Side-chain swaps in a nanobody designed against a HIT domain-containing protein

The target was a HIT domain-containing protein from Candidatus Levybacteria.

Target sequence: MRCDICLSNSGKKRISPGKQIYNGKFWLIEHAYPSKIKGWLVIVLKKHKNVLHDLTPEEFKELSMLQHKTSILLKNEFDCKKEYIACFSEKKHYQHIHFHIIPVAKNLSDNNLGPNLFFLGGKLLPQKEIINICSRLNKNIRT

Starting nanobody, numbered sequentially along the chain rather than by an antibody scheme: QVQLVESGGGLVQPGRSLRLSCAASGYSLIYLVVAWYRQAPGKQRELVASIAFAGFTKYADSVKGRFTISRDNGKNTVYLQMNSLKPEDTAVYYCNVQDIDYWGQGTQVTVSS

Backbone model:
């Protein structure tokens, strides 16, 4: 069965227009594409696994460290007030485990928090903007 | 190039069901806000239902409990299941992708004895 995340991880058919933000032992970090939210990141498992209960403790340890590290990165880069984390791996060709981490803008009204965030209006980010974000985050996540 | 194709409209008796489809090509709908709107003659276009990231949904009060919006990830298609149809549901139904402000051509739903 085709896995579009595996194709992207190998570089054969990249999903994100930007470079990988982080290349760890078990996980990669990418910018979501398409996206209307600057800093919507995806922490993507390198190995093809479709369910959380198949992950090793070591994979979870690195995931936890990366979730903390990216939370700090997003606060520093985008001045977000919160970060939402979710793992939904049900899409055909995208069942490969990946975790979203999504910055919540500081100035959003209470009515736009939680699931309502995903209904906000706005235009998709241009590819050039995602490319620039990825390069900046790649540099800054290493410090 | 993005294309949206609505289908599934028709003439039905009150109390019956229809399922509308909005199939997209050229663009993945999966992380986007896809909505169904409707416009009856002489009325303004109104939001009926929308679906967003992770399957979060919203509904107009007039259709809650009767209509269900859903997404088929494998077919890049969004559905509107319309149950317990009323004459007041008669309208042209439009599929909209909010993030790119793109609209389908519409499909007529007529609920009449």

All structures and outcomes described here were computed rather than measured, and real binding may differ.

The first variant put tryptophan in place of both Leu32 and Phe56 of the binder. Owing to these swaps, the modelled complex weakened greatly. In the starting design, Leu32 in CDR1 had rested against the target's Leu124, while Phe56 in CDR2 had covered the target's Pro115, Phe118 and Phe119. The variant could not be placed reliably on the target, so it offered no new contacts to inspect. Tryptophan may have been too bulky at either site or both. The starting design remained the baseline, the best design so far and the one on which the next swaps were made.

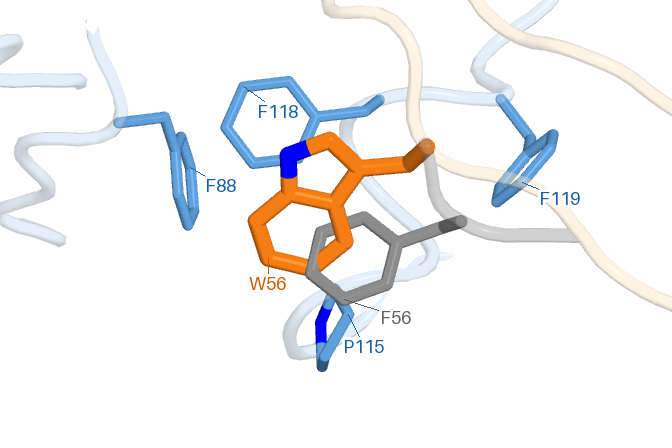
Tryptophan in place of Phe56 is shown near Phe88, Pro115, Phe118 and Phe119, with the old side chain gray, the new one orange and the target's residues blue. Only one of the repeated predictions is pictured each time, with dashes for its possible hydrogen bonds; a bond that most other predictions lack is treated as absent in the text.

Next came glycine in place of Ala54 and arginine in place of Lys58, both in CDR2. According to the prediction, these swaps made the binder about as good at holding the target as before. Arginine, another long, positively charged residue, reproduced the lysine's hydrogen bond to the target's Asn116 and its packing on Phe119. Glycine, lacking alanine's methyl group, only grazed the target's Phe88, and the binder's Ser50 lost its packing on Phe119. These small losses apparently cost little, but neither swap was kept.

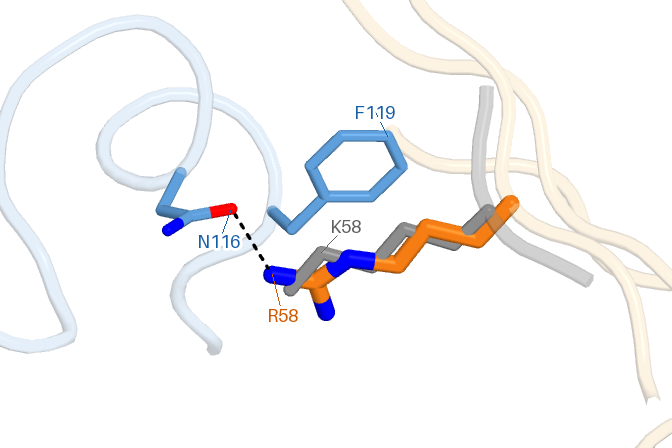
Arginine in place of Lys58 is shown with the target's Asn116 and Phe119.

Once leucine in place of Tyr31 and threonine in place of Val34 were considered, binding was expected to increase relative to the baseline. In CDR1, the tyrosine had lain against the target's His100, whereas the leucine settled on Trp40, whose broad ring offers a good surface for a nonpolar side chain. Position 34 made no lasting contact with the target as either residue. The new leucine contact was the more visible explanation, but the threonine could have helped indirectly by shaping the loop. Both swaps entered the baseline.

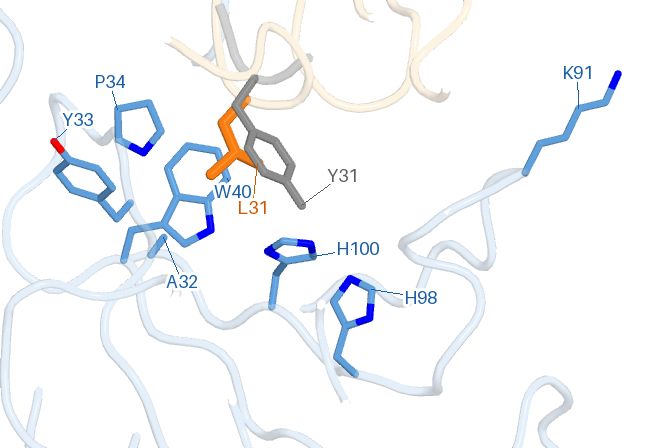
Leucine in place of Tyr31 is shown among target residues including Pro34, Trp40, Lys91 and His100.

Here is what phenylalanine in place of both Tyr27 and Leu32 did to the binder: it sharply lowered predicted affinity. In the updated baseline, these CDR1 residues both leaned on the target's Pro34, and Tyr27 also reached Leu124. With the swaps, no dependable bound arrangement emerged. One swap removed a hydroxyl group and the other exchanged a branched side chain for a larger, rigid ring. Either might have disturbed the fit around the proline, and both were dropped.

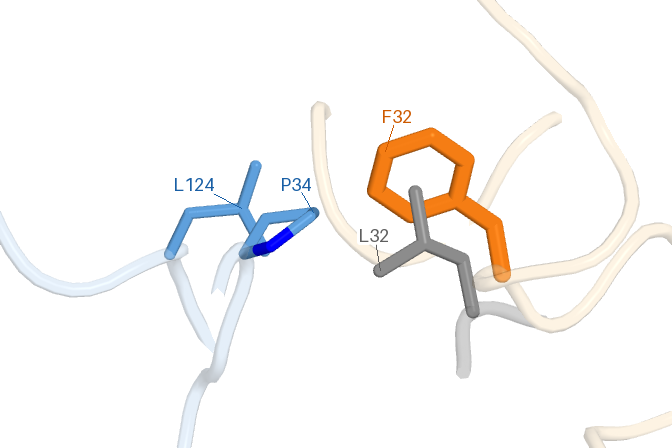
Phenylalanine in place of Leu32 is shown with the target's Pro34 and Leu124.

With methionine in place of Leu32 as the only swap, affinity was estimated to be far lower than that of the baseline. Leucine had packed on the target's Pro34, while the methionine variant found no convincing position on the target. Methionine is similar in size and also hydrophobic, but it is unbranched and more flexible. Together with the tryptophan and phenylalanine variants, this suggested that the site depended on leucine's particular shape. Leu32 stayed.

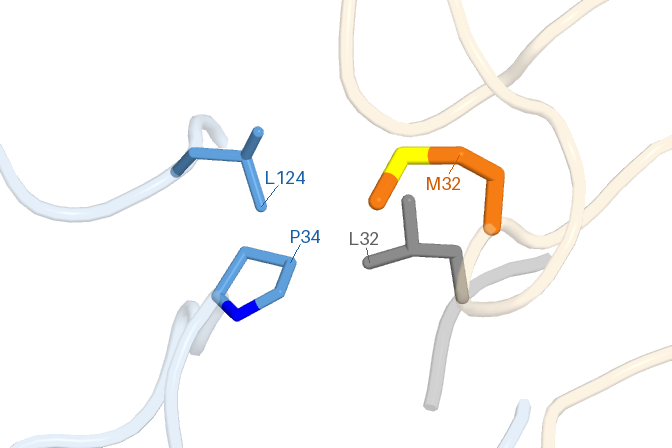
Methionine in place of Leu32 is shown with the target's Pro34 and Leu124.

Owing to glutamate in place of Ile30, the predicted complex strengthened. In the baseline this CDR1 isoleucine had only brushed the target's Tyr94, and the glutamate made similarly faint contact with Lys91, so direct contacts did not explain the gain. A negative charge near the lysine may have supplied some attraction, although no salt bridge was seen. A mostly exposed position may also have suited a polar residue better than a greasy one. Glu30 was carried forward.

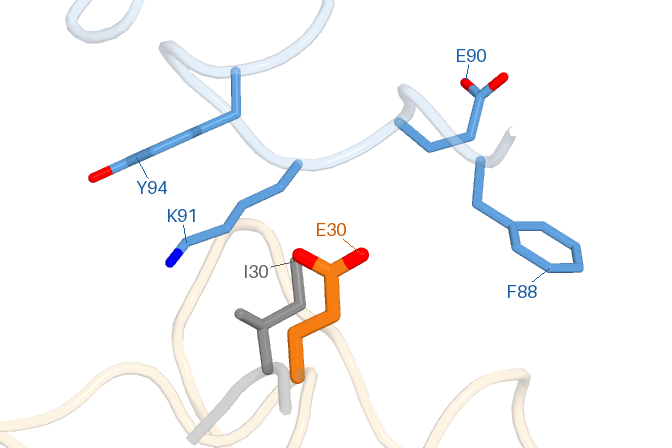
Glutamate in place of Ile30 is shown with the target's Phe88, Glu90, Lys91 and Tyr94.

The following variant had asparagine in place of Ser50 and alanine in place of Phe56. According to the prediction, this pair of CDR2 swaps made the binder much worse at holding the target. Ser50 had been only lightly in touch with the target's Phe119, but Phe56 had spanned Pro115, Phe118 and Phe119. The variant yielded no trustworthy complex. Cutting the ring back to a methyl group probably left that hydrophobic patch uncovered, though the larger asparagine may also have interfered. The baseline was unchanged.

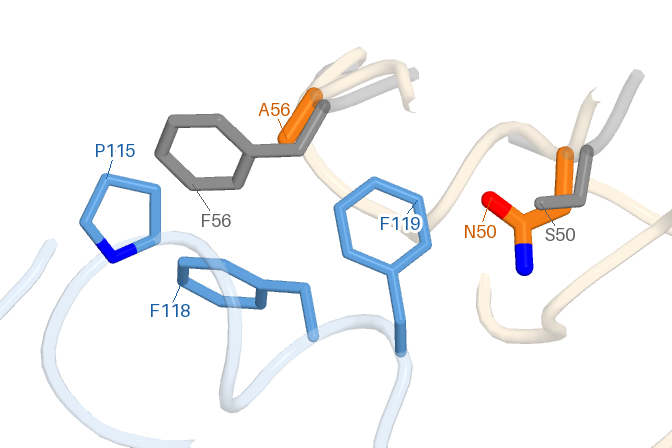
Alanine in place of Phe56 and asparagine in place of Ser50 are shown with the target's Pro115, Phe118 and Phe119.

Once methionine in place of Leu32 was combined with tryptophan in place of Phe53, binding was expected to fall far below the baseline. Phe53 in CDR2 had nestled among the target's Trp40, His100, Ile102 and Phe118. Tryptophan occupied much the same site, trading Ile102 for Phe88, while residue 32 shifted from the target's Pro34 to Leu124. Other binder residues rearranged too: Leu31 moved from Trp40 to Pro34, Tyr27 left Pro34, Asp99 stopped packing on Leu124, and Phe56 picked up Phe88. Since the methionine had already done badly alone, the loss could not be pinned on the tryptophan. Neither swap was retained.

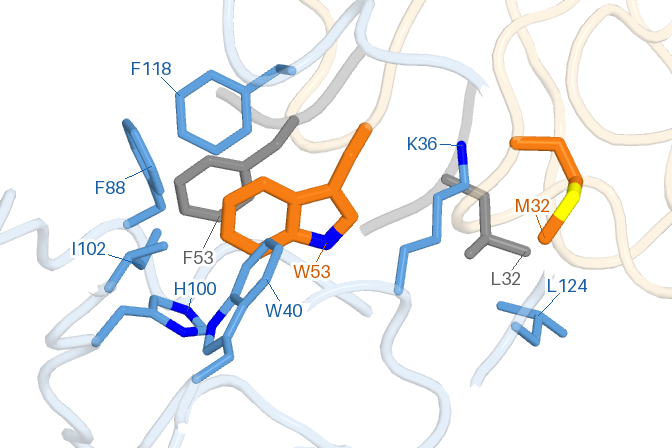
Tryptophan in place of Phe53 and methionine in place of Leu32 are shown with target residues including Trp40, Phe88, His100, Phe118 and Leu124.

Leucine in place of both Phe53 and Ile100 had this effect: it greatly lowered predicted affinity. Leu53 kept the target's Trp40 and Phe118 and gained Phe88, but no longer reached His100 or Ile102. In CDR3, Ile100 had packed on the target's Leu124, a contact that leucine did not sustain. The binder's Tyr27 also came away from Leu124, and Leu31 from Trp40. The pair seemed to loosen both the aromatic pocket and the grip around Leu124, and the baseline stood.

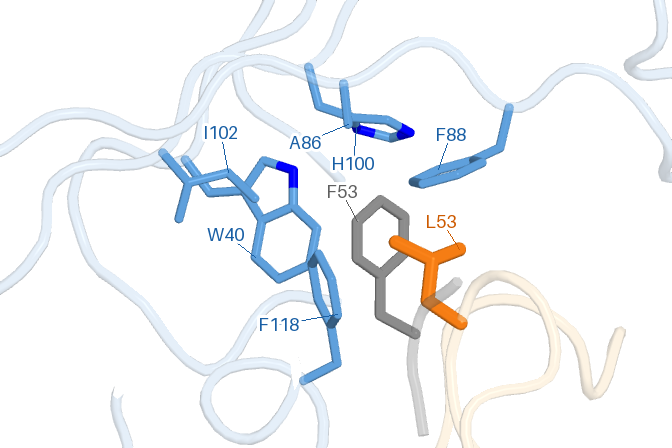
Leucine in place of Phe53 is shown with the target's Trp40, Ala86, Phe88, His100, Ile102 and Phe118.

For the variant with arginine in place of Tyr27 and isoleucine in place of Glu30, affinity was estimated to be much lower than that of the baseline. Arginine still lay against the target's Pro34 and Leu124, and isoleucine packed on Lys91, which glutamate had only skimmed. The contacts alone therefore did not account for the drop. Restoring isoleucine undid an earlier gain, and a flexible, charged arginine may have matched the nonpolar surface less well than tyrosine's ring. Both swaps were discarded.

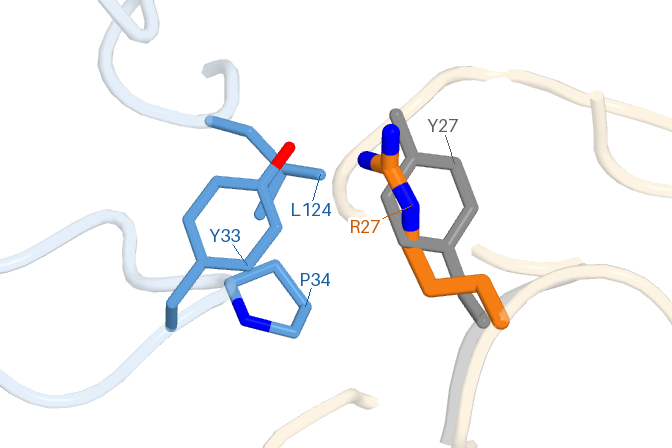
Arginine in place of Tyr27 is shown with the target's Tyr33, Pro34 and Leu124.

Owing to arginine in place of Phe56 and leucine in place of Gln98, the computed complex became far weaker. Phe56 had covered the target's Pro115, Phe118 and Phe119, and Gln98 in CDR3 had hydrogen-bonded to the backbone of Phe119 and Leu120. No reliable binding position was found for the variant. Arginine would bring a charge onto a hydrophobic patch, and leucine's side chain cannot form hydrogen bonds, so either swap could have been responsible. Neither was adopted.

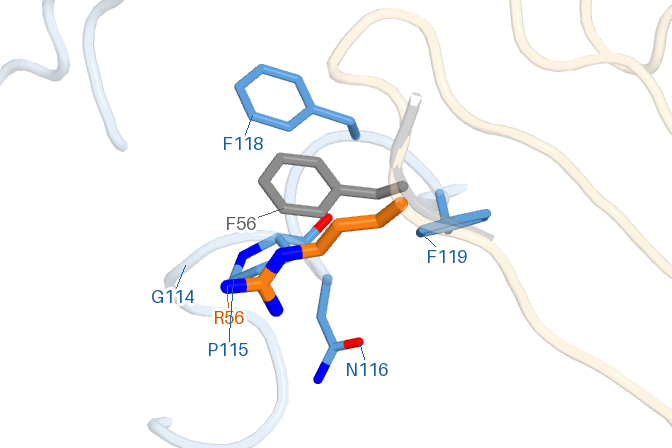
Arginine in place of Phe56, with the variant laid onto the earlier design's pose, is shown near the target's Pro115, Asn116, Phe118 and Phe119.

According to the prediction, glutamine in place of Phe53 made the binder far worse at holding the target. The phenylalanine had sat among the target's Trp40, His100, Ile102 and Phe118, whereas the glutamine variant gave no credible bound structure. This lone swap was the clearest evidence that position 53 mattered. A polar amide would be costly to bury in a largely nonpolar pocket and probably could not fill it as the ring had. Phe53 stayed.

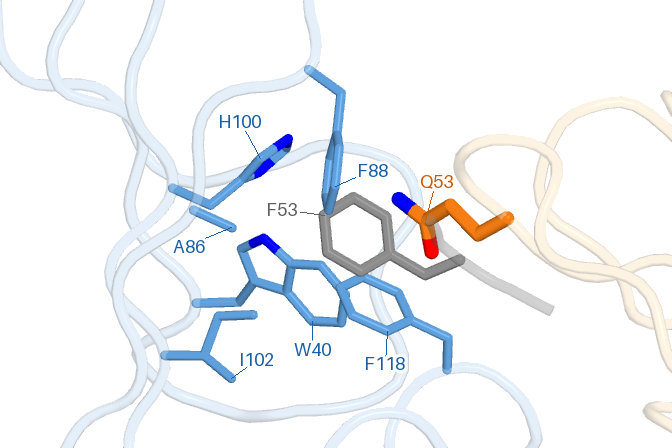
Glutamine in place of Phe53 is shown with the target's Trp40, Ala86, Phe88, His100, Ile102 and Phe118.

Once glycine in place of Ala54 was paired with glutamate in place of Asp99, binding was expected to rise above the baseline. Glycine again gave up most of the contact with the target's Phe88. In CDR3, glutamate preserved what aspartate had done: a salt bridge with the target's Lys36, packing on Lys36 and Leu124, and a backbone-to-backbone hydrogen bond with Leu124. No new contact explained the gain. The longer acid may have reached the lysine more comfortably, but although glycine had brought no benefit in its earlier pairing, neither swap was tested alone. Both joined the baseline.

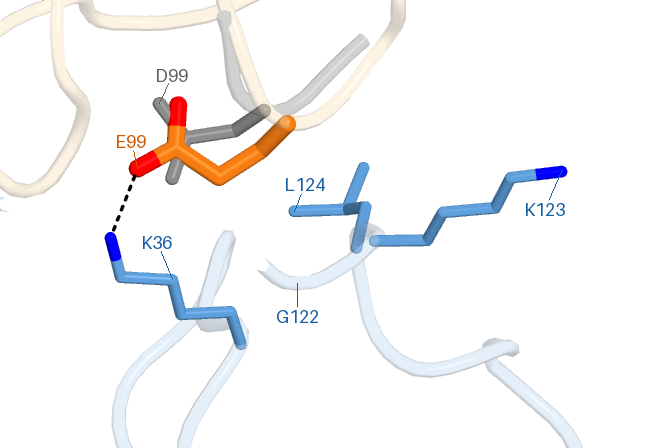
Glutamate in place of Asp99 is shown with the target's Lys36, Gly122, Lys123 and Leu124.

Here is what methionine in place of Phe56 did: it lowered predicted affinity. In the new baseline, Phe56 packed on the target's Pro115 and Phe119, and methionine touched the same residues. The difference probably lay in the quality of packing, since a flexible chain offers less flat surface to proline and phenylalanine rings than an aromatic ring does. The swap was not kept.

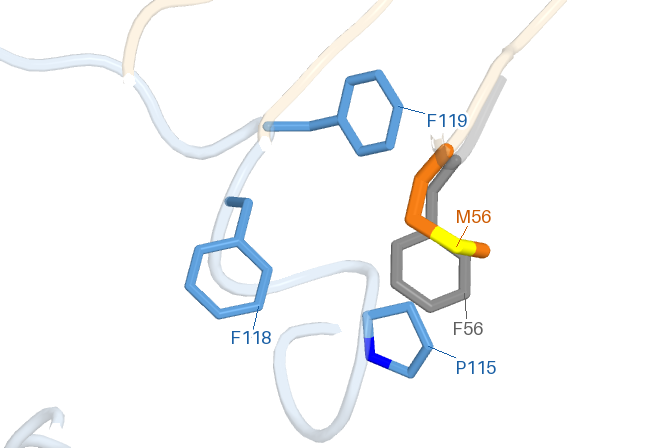
Methionine in place of Phe56 is shown with the target's Pro115, Phe118 and Phe119.

With isoleucine in place of Phe56 and aspartate in place of Thr57, affinity was estimated to be lower than that of the baseline. Isoleucine retained the contacts with the target's Pro115 and Phe119, and position 57 of CDR2 only grazed Phe119 before and after. Losing the ring was a plausible cause, though the added charge could have contributed. The baseline again stood.

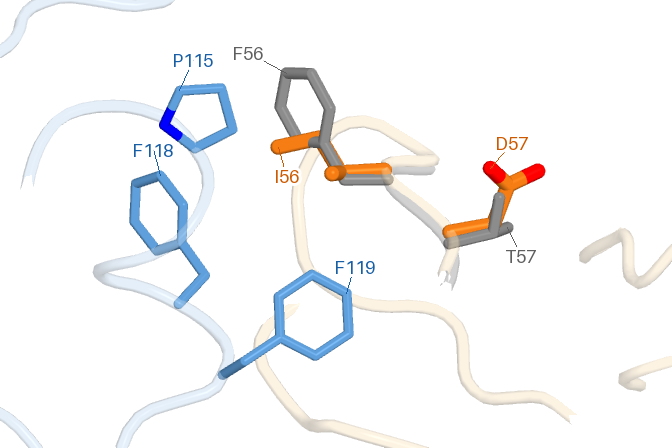
Isoleucine in place of Phe56 and aspartate in place of Thr57 are shown with the target's Pro115, Phe118 and Phe119.

Owing to leucine in place of Phe56, the modelled complex weakened. Leucine also met the target's Pro115 and Phe119, yet like methionine it fell short of phenylalanine. This suggested that hydrophobic side chains could maintain the contacts here, but that a flat ring of phenylalanine's size made better use of them. Phe56 was retained.

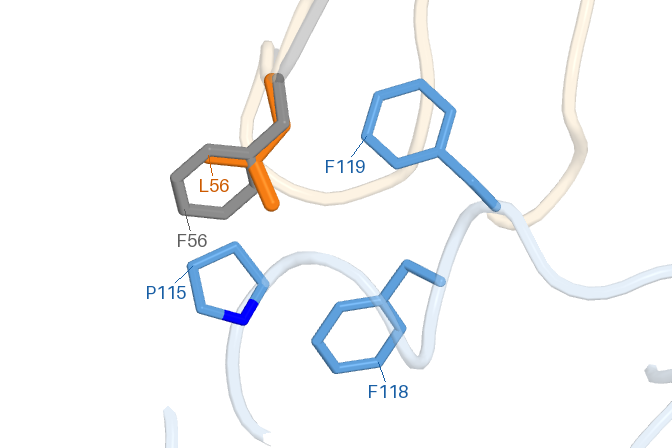
Leucine in place of Phe56 is shown with the target's Pro115, Phe118 and Phe119.

The best design overall differed from the start by Glu30, Leu31, Thr34, Gly54 and Glu99. It was predicted to bind far better than the starting nanobody, and its interface was modelled with confidence.

Final sequence: QVQLVESGGGLVQPGRSLRLSCAASGYSLELLVTAWYRQAPGKQRELVASIAFGGFTKYADSVKGRFTISRDNGKNTVYLQMNSLKPEDTAVYYCNVQEIDYWGQGTQVTVSS

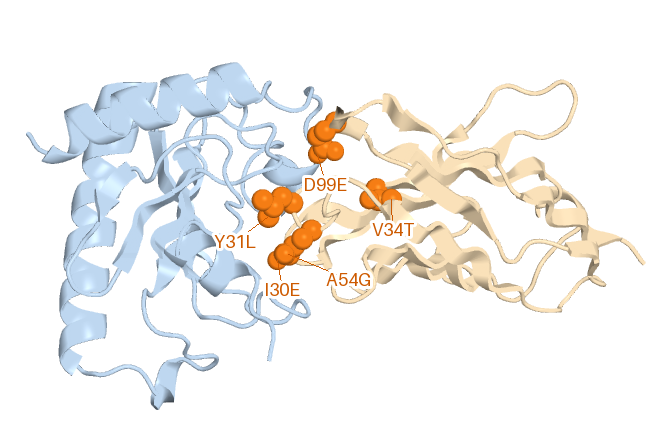
The whole final complex is shown with the target pale blue, the binder pale orange and the side chains that differ from the start as orange spheres.

Against this target, the predictions favored phenylalanine at two binder positions in CDR2. Phe53 filled the pocket formed by the target's Trp40, Ala86, Phe88, His100 and Phe118, while Phe56 lay on Pro115 and Phe119, with the binder's Val33 and Ala52 adding to the cover of Phe119. In CDR1 they favored leucine at 32 against the target's Pro34, tyrosine at 27 across Tyr33, Pro34 and Leu124, and leucine at 31 on Trp40, the last tested only together with Thr34.

Around this hydrophobic core, the favored design had glutamate at 30 near the target's Lys91, which the binder's Ser28 and Asn73 also contacted, and a long basic residue at 58 to hydrogen-bond with Asn116. In CDR3 it kept Gln98 for the backbone of the target's Phe119 and Leu120, an acid at 99 for Lys36, and Ile100 for Leu124. The predictions most clearly disfavored methionine at 32, a polar amide at 53 and aliphatic substitutes for the ring at 56. Every variant that replaced Tyr27, Gln98 or Ile100, or put a bulkier residue at 32, 53 or 56, also fared poorly, though always in the company of a second swap.